Side-chain substitutions in a minibinder against a CBS domain-containing protein

The target is a CBS domain-containing protein from the Terrabacteria group.

Target sequence: MDARDVMTREPVTLGPGATLGEAATLMRQEDCGSIPIVEDGRLVGIVTDRDIVIRAVAAGKDPRSTPVSDVMSADPVCIEPGTSLDEAQELMAERQVRRLPVVEDGKLVGILVIGQVARREPDEEQTGETLKEISQPKSGRGSHARG

Starting binder: SSASSELREAWEELLITLAQNFADRVEGEEDAEEEKEDFFEELVEAATKAFPDPEERQRFRDALERVLFGR

Backbone model:
Amino acid sequence: MDARDVMTREPVTLGPGATLGEAATLMRQEDCGSIPIVEDGRLVGIVTDRDIVIRAVAAGKDPRSTPVSDVMSADPVCIEPGTSLDEAQELMAERQVRRLPVVEDGKLVGILVIGQVARREPDEEQTGETLKEISQPKSGRGSHARG
Amino acid sequence: SSASSELREAWEELLITLAQNFADRVEGEEDAEEEKEDFFEELVEAATKAFPDPEERQRFRDALERVLFGR
């Protein structure tokens, strides 16, 4: 199975000029902690609630006018629609992330969340191993484990 | 000053919104309390820069405890 088989299509996004306030409102509306940042259809970053809290204070600016590009992670790890779920799960564990943007030719086409993988995959053994790997703090641990 | 007050109100609104959203998102999860404590510490650290007045920081801290922990 590939990312395109389970991913959320048409994920909610913001542009890099959206404000921190708009990002927080959207996170509440979508019940999420991260928003892909897209410019002309291309993924240019991800902003998280933690990015806002940790980085916005250092910026010392008005959050009603400060753009998300000031605090976002500008080189987010992402995958392609053809990326296998095994590879995606290993990457989630390695990078300690629960969400992966799915990008095709630089354009955002979906988002893969760890909970969707657990609910959509009938292979309980593989899903259980992925959750255990995410909970372990060591990077690179998932490189050769096959489930 | 009123400009400084408006900035502090904007930060309070933002940080409380993020805290409320976080609490709602993690509600019922097994690690929710640990995640909330971790986020609470980050929010309090942010507040030390957004609210230089100790009384405002304490009021904000009390609001965060209500939002995240129901206290």

All structures and outcomes here are computed predictions, untested by experiment.

1. E6P+L18I+R25K+E42D reduces predicted binding relative to the starting design, which remains the reference, the best design so far. In binder helix 1, Lys25 keeps arginine's salt bridge to target Asp49 but loses its hydrogen bond to the Cys32 backbone. This loss, or strain from proline in a helix, may outweigh the new contacts of binder Ile18 with target Val53 and binder Asp42 with target Arg50.

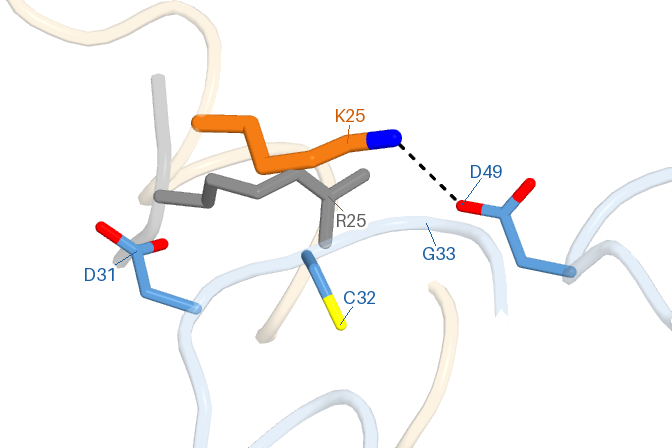
R25K beside target Asp31, Cys32, Gly33 and Asp49, with the old side chain gray, the new one orange and target residues blue. The close-ups each come from a single predicted structure, whose polar contacts are dashed; the discussion ignores those that don't recur across predictions.

2. With L7V+L14W+F39E+K49Q, the modelled interaction gets much weaker, and the binder cannot be placed reliably. In the reference, binder Leu14 rests against target Leu20, Ile52 and Pro63, while Phe39 in binder helix 2 covers target Asp49, Arg50 and Val53. Tryptophan may crowd the first site, and glutamate may be repelled by Asp49 at the second.

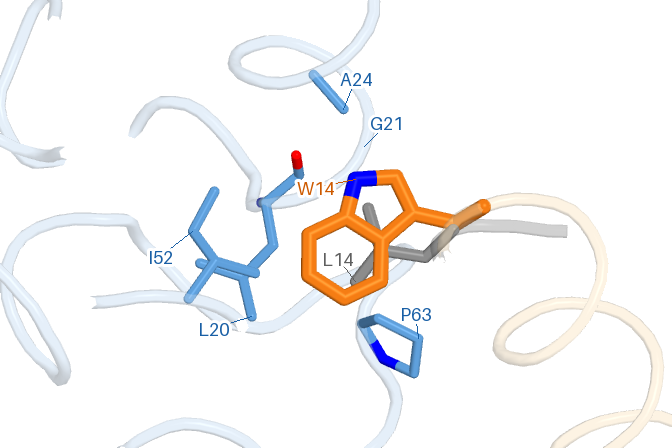
L14W laid onto the reference pose, near target Leu20, Ile52 and Pro63.

3. E6A+L14Q+N21H+E42L is predicted to be very damaging. The binder shifts, and its polar Gln14 only grazes the target where leucine made hydrophobic contacts. Binder His21 hydrogen-bonds to target Asp31, replacing asparagine's bonds to the Met27 and Cys32 backbone. New packing by binder Leu42 and Leu15 apparently does not compensate.

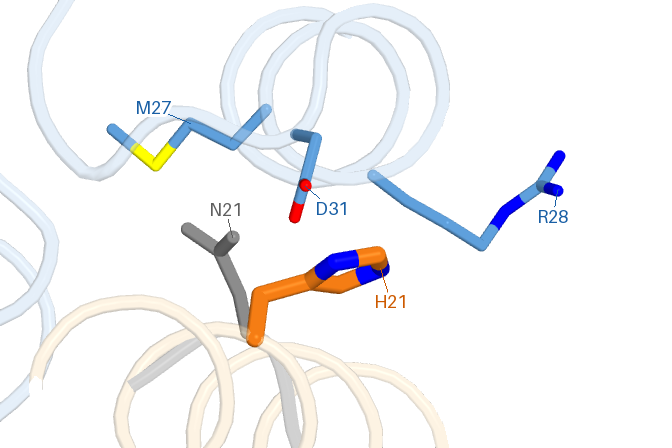
N21H near target Met27, Arg28 and Asp31, with the old binder laid onto the new pose.

4. A10P+R25I+L43V+A46L sharply reduces predicted binding. No dependable model of the complex emerges, so the causes are uncertain. Proline may distort binder helix 1 where Ala10 meets target Pro63 and Arg64, and binder Ile25 cannot form a salt bridge with target Asp49.

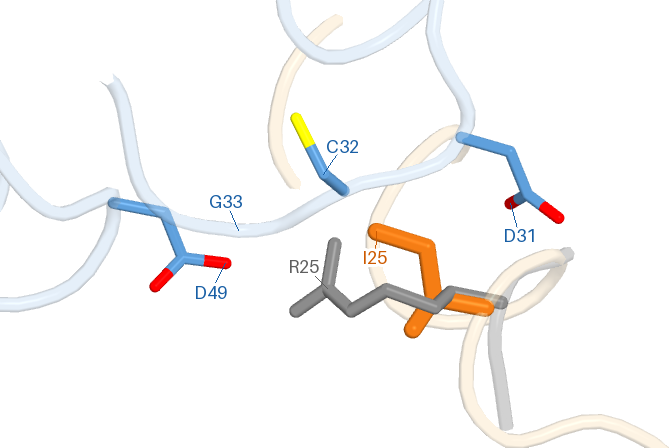
R25I laid onto the reference pose, near target Asp31, Cys32 and Asp49.

5. W11F makes the modelled interaction weaker. Trp11 in binder helix 1 lies against target Ala56, Val57, Lys61 and Pro63 and hydrogen-bonds to the Lys61 backbone. Phenylalanine keeps much of the packing but has no side-chain donor. The cost may also be indirect: binder Leu14 loses target Leu20, and binder Arg25 loses its bond to target Cys32.

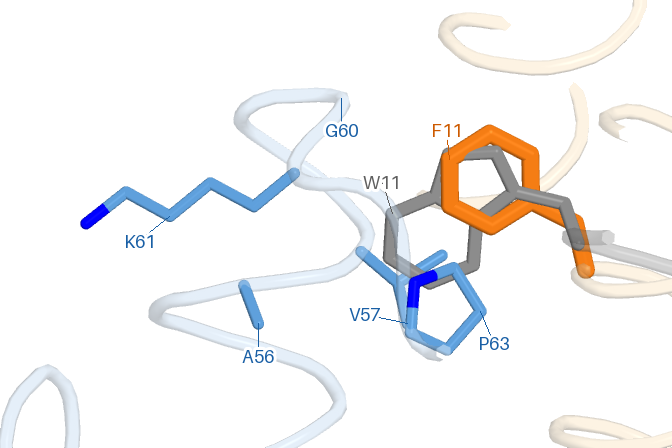
W11F among target Ala56, Val57, Gly60, Lys61 and Pro63.

6. R25E alone is predicted to be severely damaging. The salt bridge to target Asp49 gives way to two neighbouring negative charges, and the hydrogen bond to target Cys32 disappears. Binder Phe39 also loses contact with Asp49. This step isolates position 25 and suggests that the acidic patch needs a positive partner.

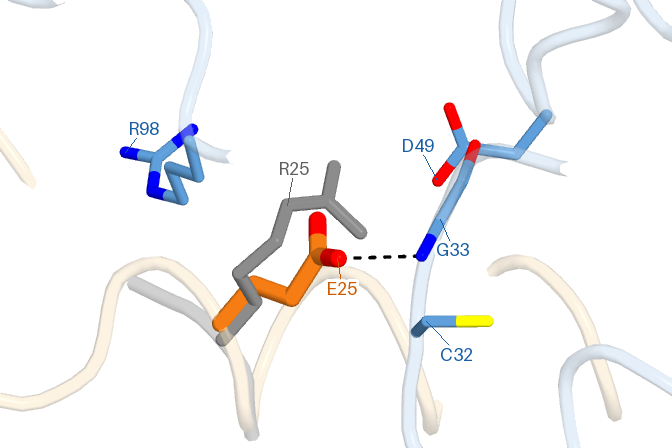
R25E near target Cys32, Asp49 and Arg98, with the old binder laid onto the new pose.

7. E42D improves predicted binding and gives a new reference. Glu42 in binder helix 2 hardly engages the target, whereas aspartate forms a salt bridge with target Arg50 and rests against Ile54. The shorter side chain seems to position the same charge better. The setback in step 1 therefore probably comes from the accompanying substitutions.

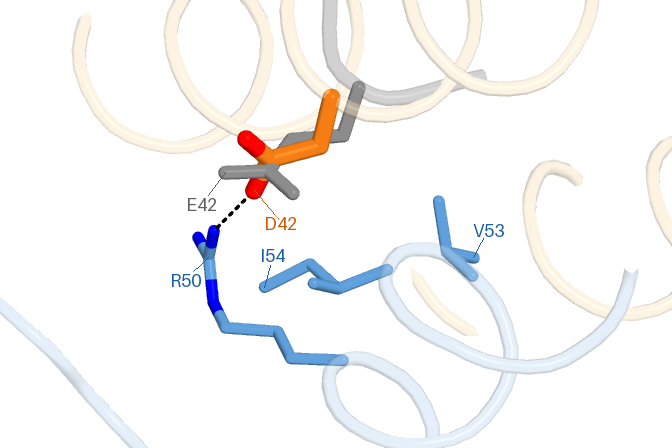
E42D beside target Arg50, Val53 and Ile54.

8. With E6A+W11N+L14V+E29R, the modelled interaction gets stronger, and all four substitutions are carried forward. The contacts do not readily explain this. Binder Asn11 and Val14 touch less of the target, though both still reach its Pro63, and binder loop residue 29 trades a salt bridge with target Arg98 for packing between like charges. Adjustments elsewhere may help: binder Thr17 meets target Arg28, and binder Asn21 switches its hydrogen bonding from the backbone of target Ala24 to that of Met27 and Cys32.

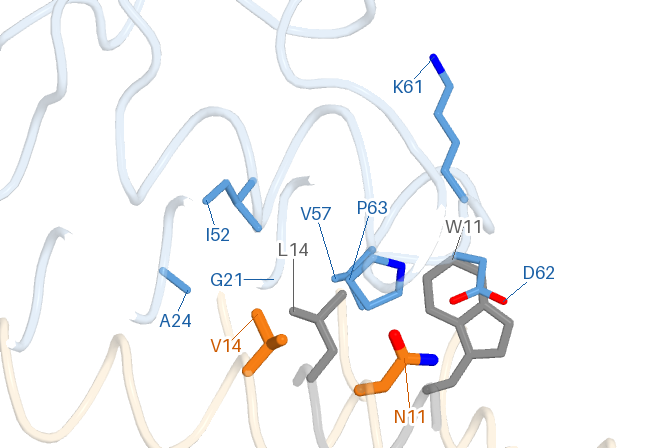
W11N+L14V near target Ala24, Ile52, Val57 and Pro63.

9. A3E+E9R+Q20S+K49V is predicted to be advantageous, and this variant becomes the reference. Val49 in binder helix 2 keeps lysine's contact with target Ala58 but not Gly60. Binder Glu3 just brushes target Arg64, perhaps adding a weak attraction, while binder positions 9 and 20 make no lasting contact. The source of the gain is unclear.

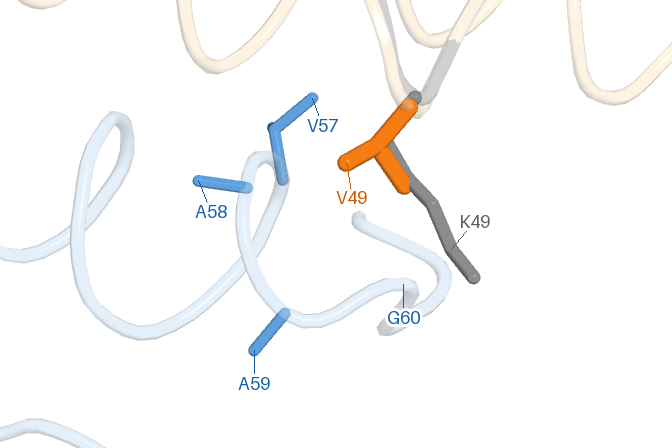
K49V beside target Val57, Ala58, Ala59 and Gly60.

10. E3A+R25E+R29F+A46V greatly reduces predicted binding. Binder Phe29 adds packing against target Ile114, and binder Val46 against target Val53, but Glu25 again brings a negative charge close to target Asp49. Given step 6, this charge reversal is the likeliest cause.

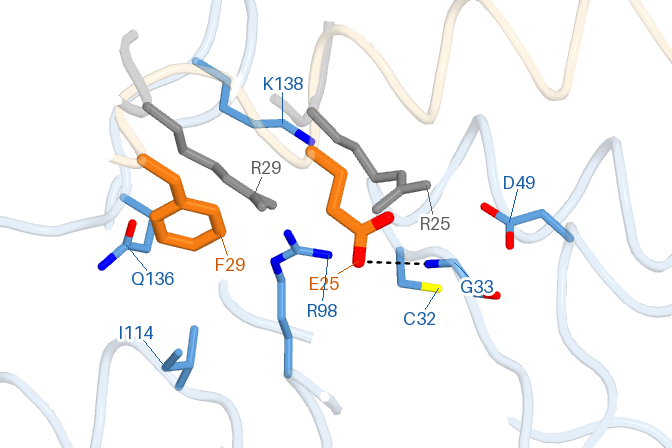
R25E+R29F near target Cys32, Asp49, Arg98 and Ile114.

11. After E3D+E35R+D42H+V49L, the modelled interaction is far weaker. Binder His42 still touches target Ile54 but loses the salt bridge to Arg50, while binder Leu49 preserves the contact with target Ala58. The missing bridge is a plausible cause in light of step 7, though the other substitutions may contribute.

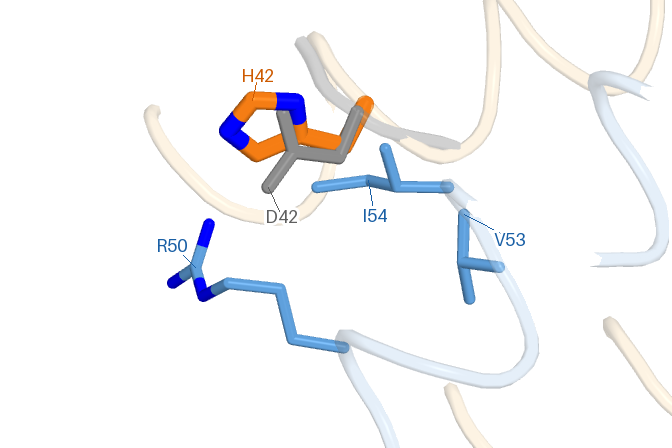
D42H beside target Arg50, Val53 and Ile54.

12. L15F+R29M+A46G+A50G is predicted to be highly damaging. Binder Phe15 retains leucine's contact with target Val57, but binder Met29 leaves target Arg98. Glycine at binder position 46 removes the methyl group that sits against target Val57 and Ala58, and the two flexible glycines may also loosen helix 2.

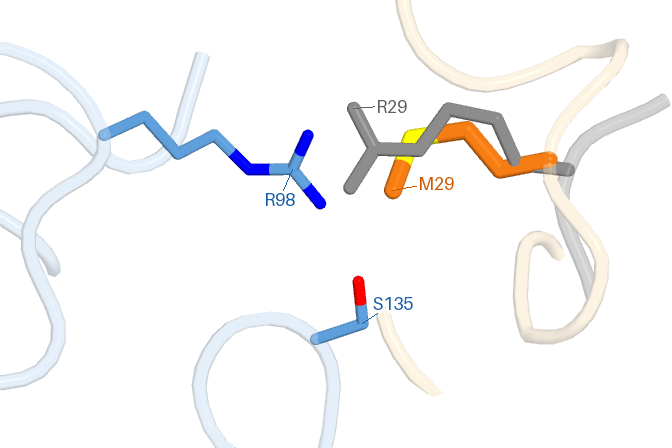
R29M with target Arg98 and Ser135, the old binder laid onto the new pose.

13. With L7R+N11I+T17Q+D31I, predicted binding is reduced. The longer Gln17 in binder helix 1 hydrogen-bonds to target Thr25 and the Ala24 backbone, and binder loop residue Ile31 reaches target Arg98. However, binder Asn21 loses its bond to target Met27, and binder Arg29 leaves Arg98. The new contacts may come at the expense of existing ones.

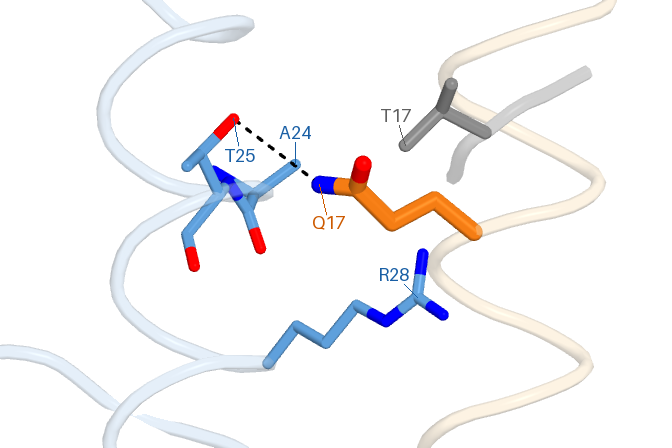
T17Q beside target Ala24, Thr25 and Arg28.

14. L15R+T17Q+R29Q+D42M weakens the modelled interaction greatly. Uncharged Met42 of the binder lies against target Arg50 and Ile54 without a salt bridge. The pose shifts, binder Gln29 has no stable partner, and binder Asn21 bonds to target Ala24 instead of Met27 and Cys32. Any of these changes could contribute.

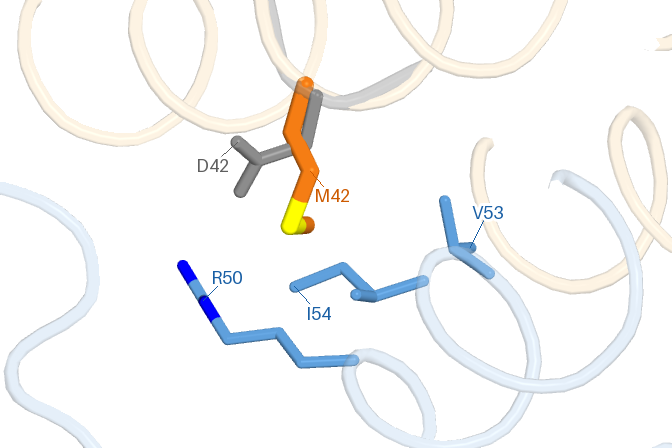
D42M near target Arg50, Val53 and Ile54, with the old binder laid onto the new pose.

15. L7R+N21S+F22H+A63I is predicted to be tolerated, with about the same result as the reference, which is retained. Binder Ser21 still touches target Arg28 but lacks asparagine's hydrogen bonds, so those appear dispensable here. Compensation may come from binder Arg25 regaining its bond to target Cys32 and binder Leu15 reaching target Val53.

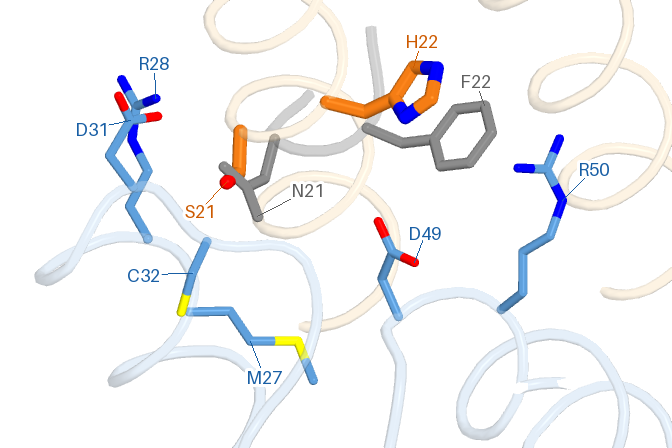
N21S+F22H near target Met27, Arg28, Cys32 and Asp49.

16. L18F+R25V+E35H+L43M leaves predicted binding much reduced. The larger Phe18 in binder helix 1 adds contacts with target Met27 and Val53, and binder His35 hydrogen-bonds to the backbone of target Ser135. Yet binder Val25 gives up the salt bridge to target Asp49, a loss that probably outweighs these additions.

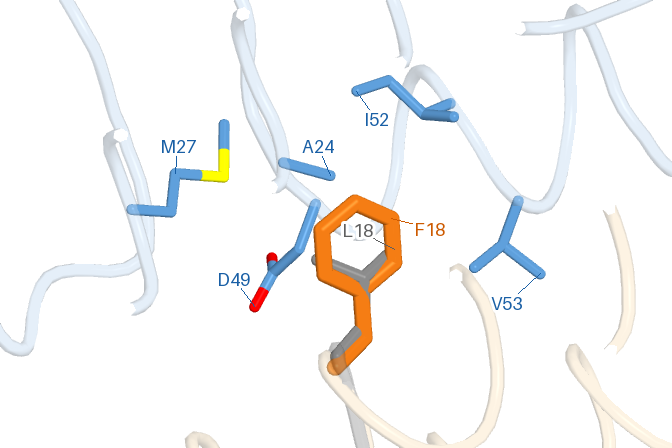
L18F among target Ala24, Met27, Asp49, Ile52 and Val53, with the old binder laid onto the new pose.

The best design overall comes from step 9. It carries A3E+E6A+E9R+W11N+L14V+Q20S+E29R+E42D+K49V, and its confidently modelled interaction is much stronger than that of the starting design.

Final binder: SSESSALRRANEEVLITLASNFADRVEGREDAEEEKEDFFEDLVEAATVAFPDPEERQRFRDALERVLFGR

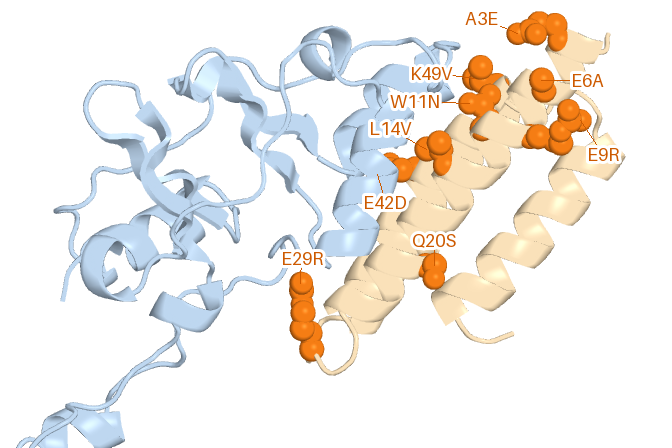
The final complex, with the target pale blue, the binder pale orange and side chains that differ from the start as orange spheres.

The predictions favor a binder that complements two adjacent target charges, with Arg25 facing target Asp49 and the short, acidic Asp42 facing target Arg50. Single substitutions support both choices. Around these salt bridges, the favored design has hydrophobic packing: binder Leu18 on target Ala24 and Ile52, binder Phe39 and Leu43 on target Val53, and binder Leu15, Ala46 and Val49 around target Val57 and Ala58.

Binder Asn21 supplies hydrogen bonds to the target backbone, although serine, also small and polar, is tolerated in one combination. Near target Pro63, the compact Asn11 and Val14 suit the binder as part of a larger change, whereas Phe11 alone is less favorable than tryptophan.

The predictions argue most clearly against removing or reversing the charges at binder positions 25 and 42. On evidence from combined substitutions only, they also disfavor proline or glycine within the contacting helices, tryptophan or glutamine at binder position 14, and an acid at binder position 39.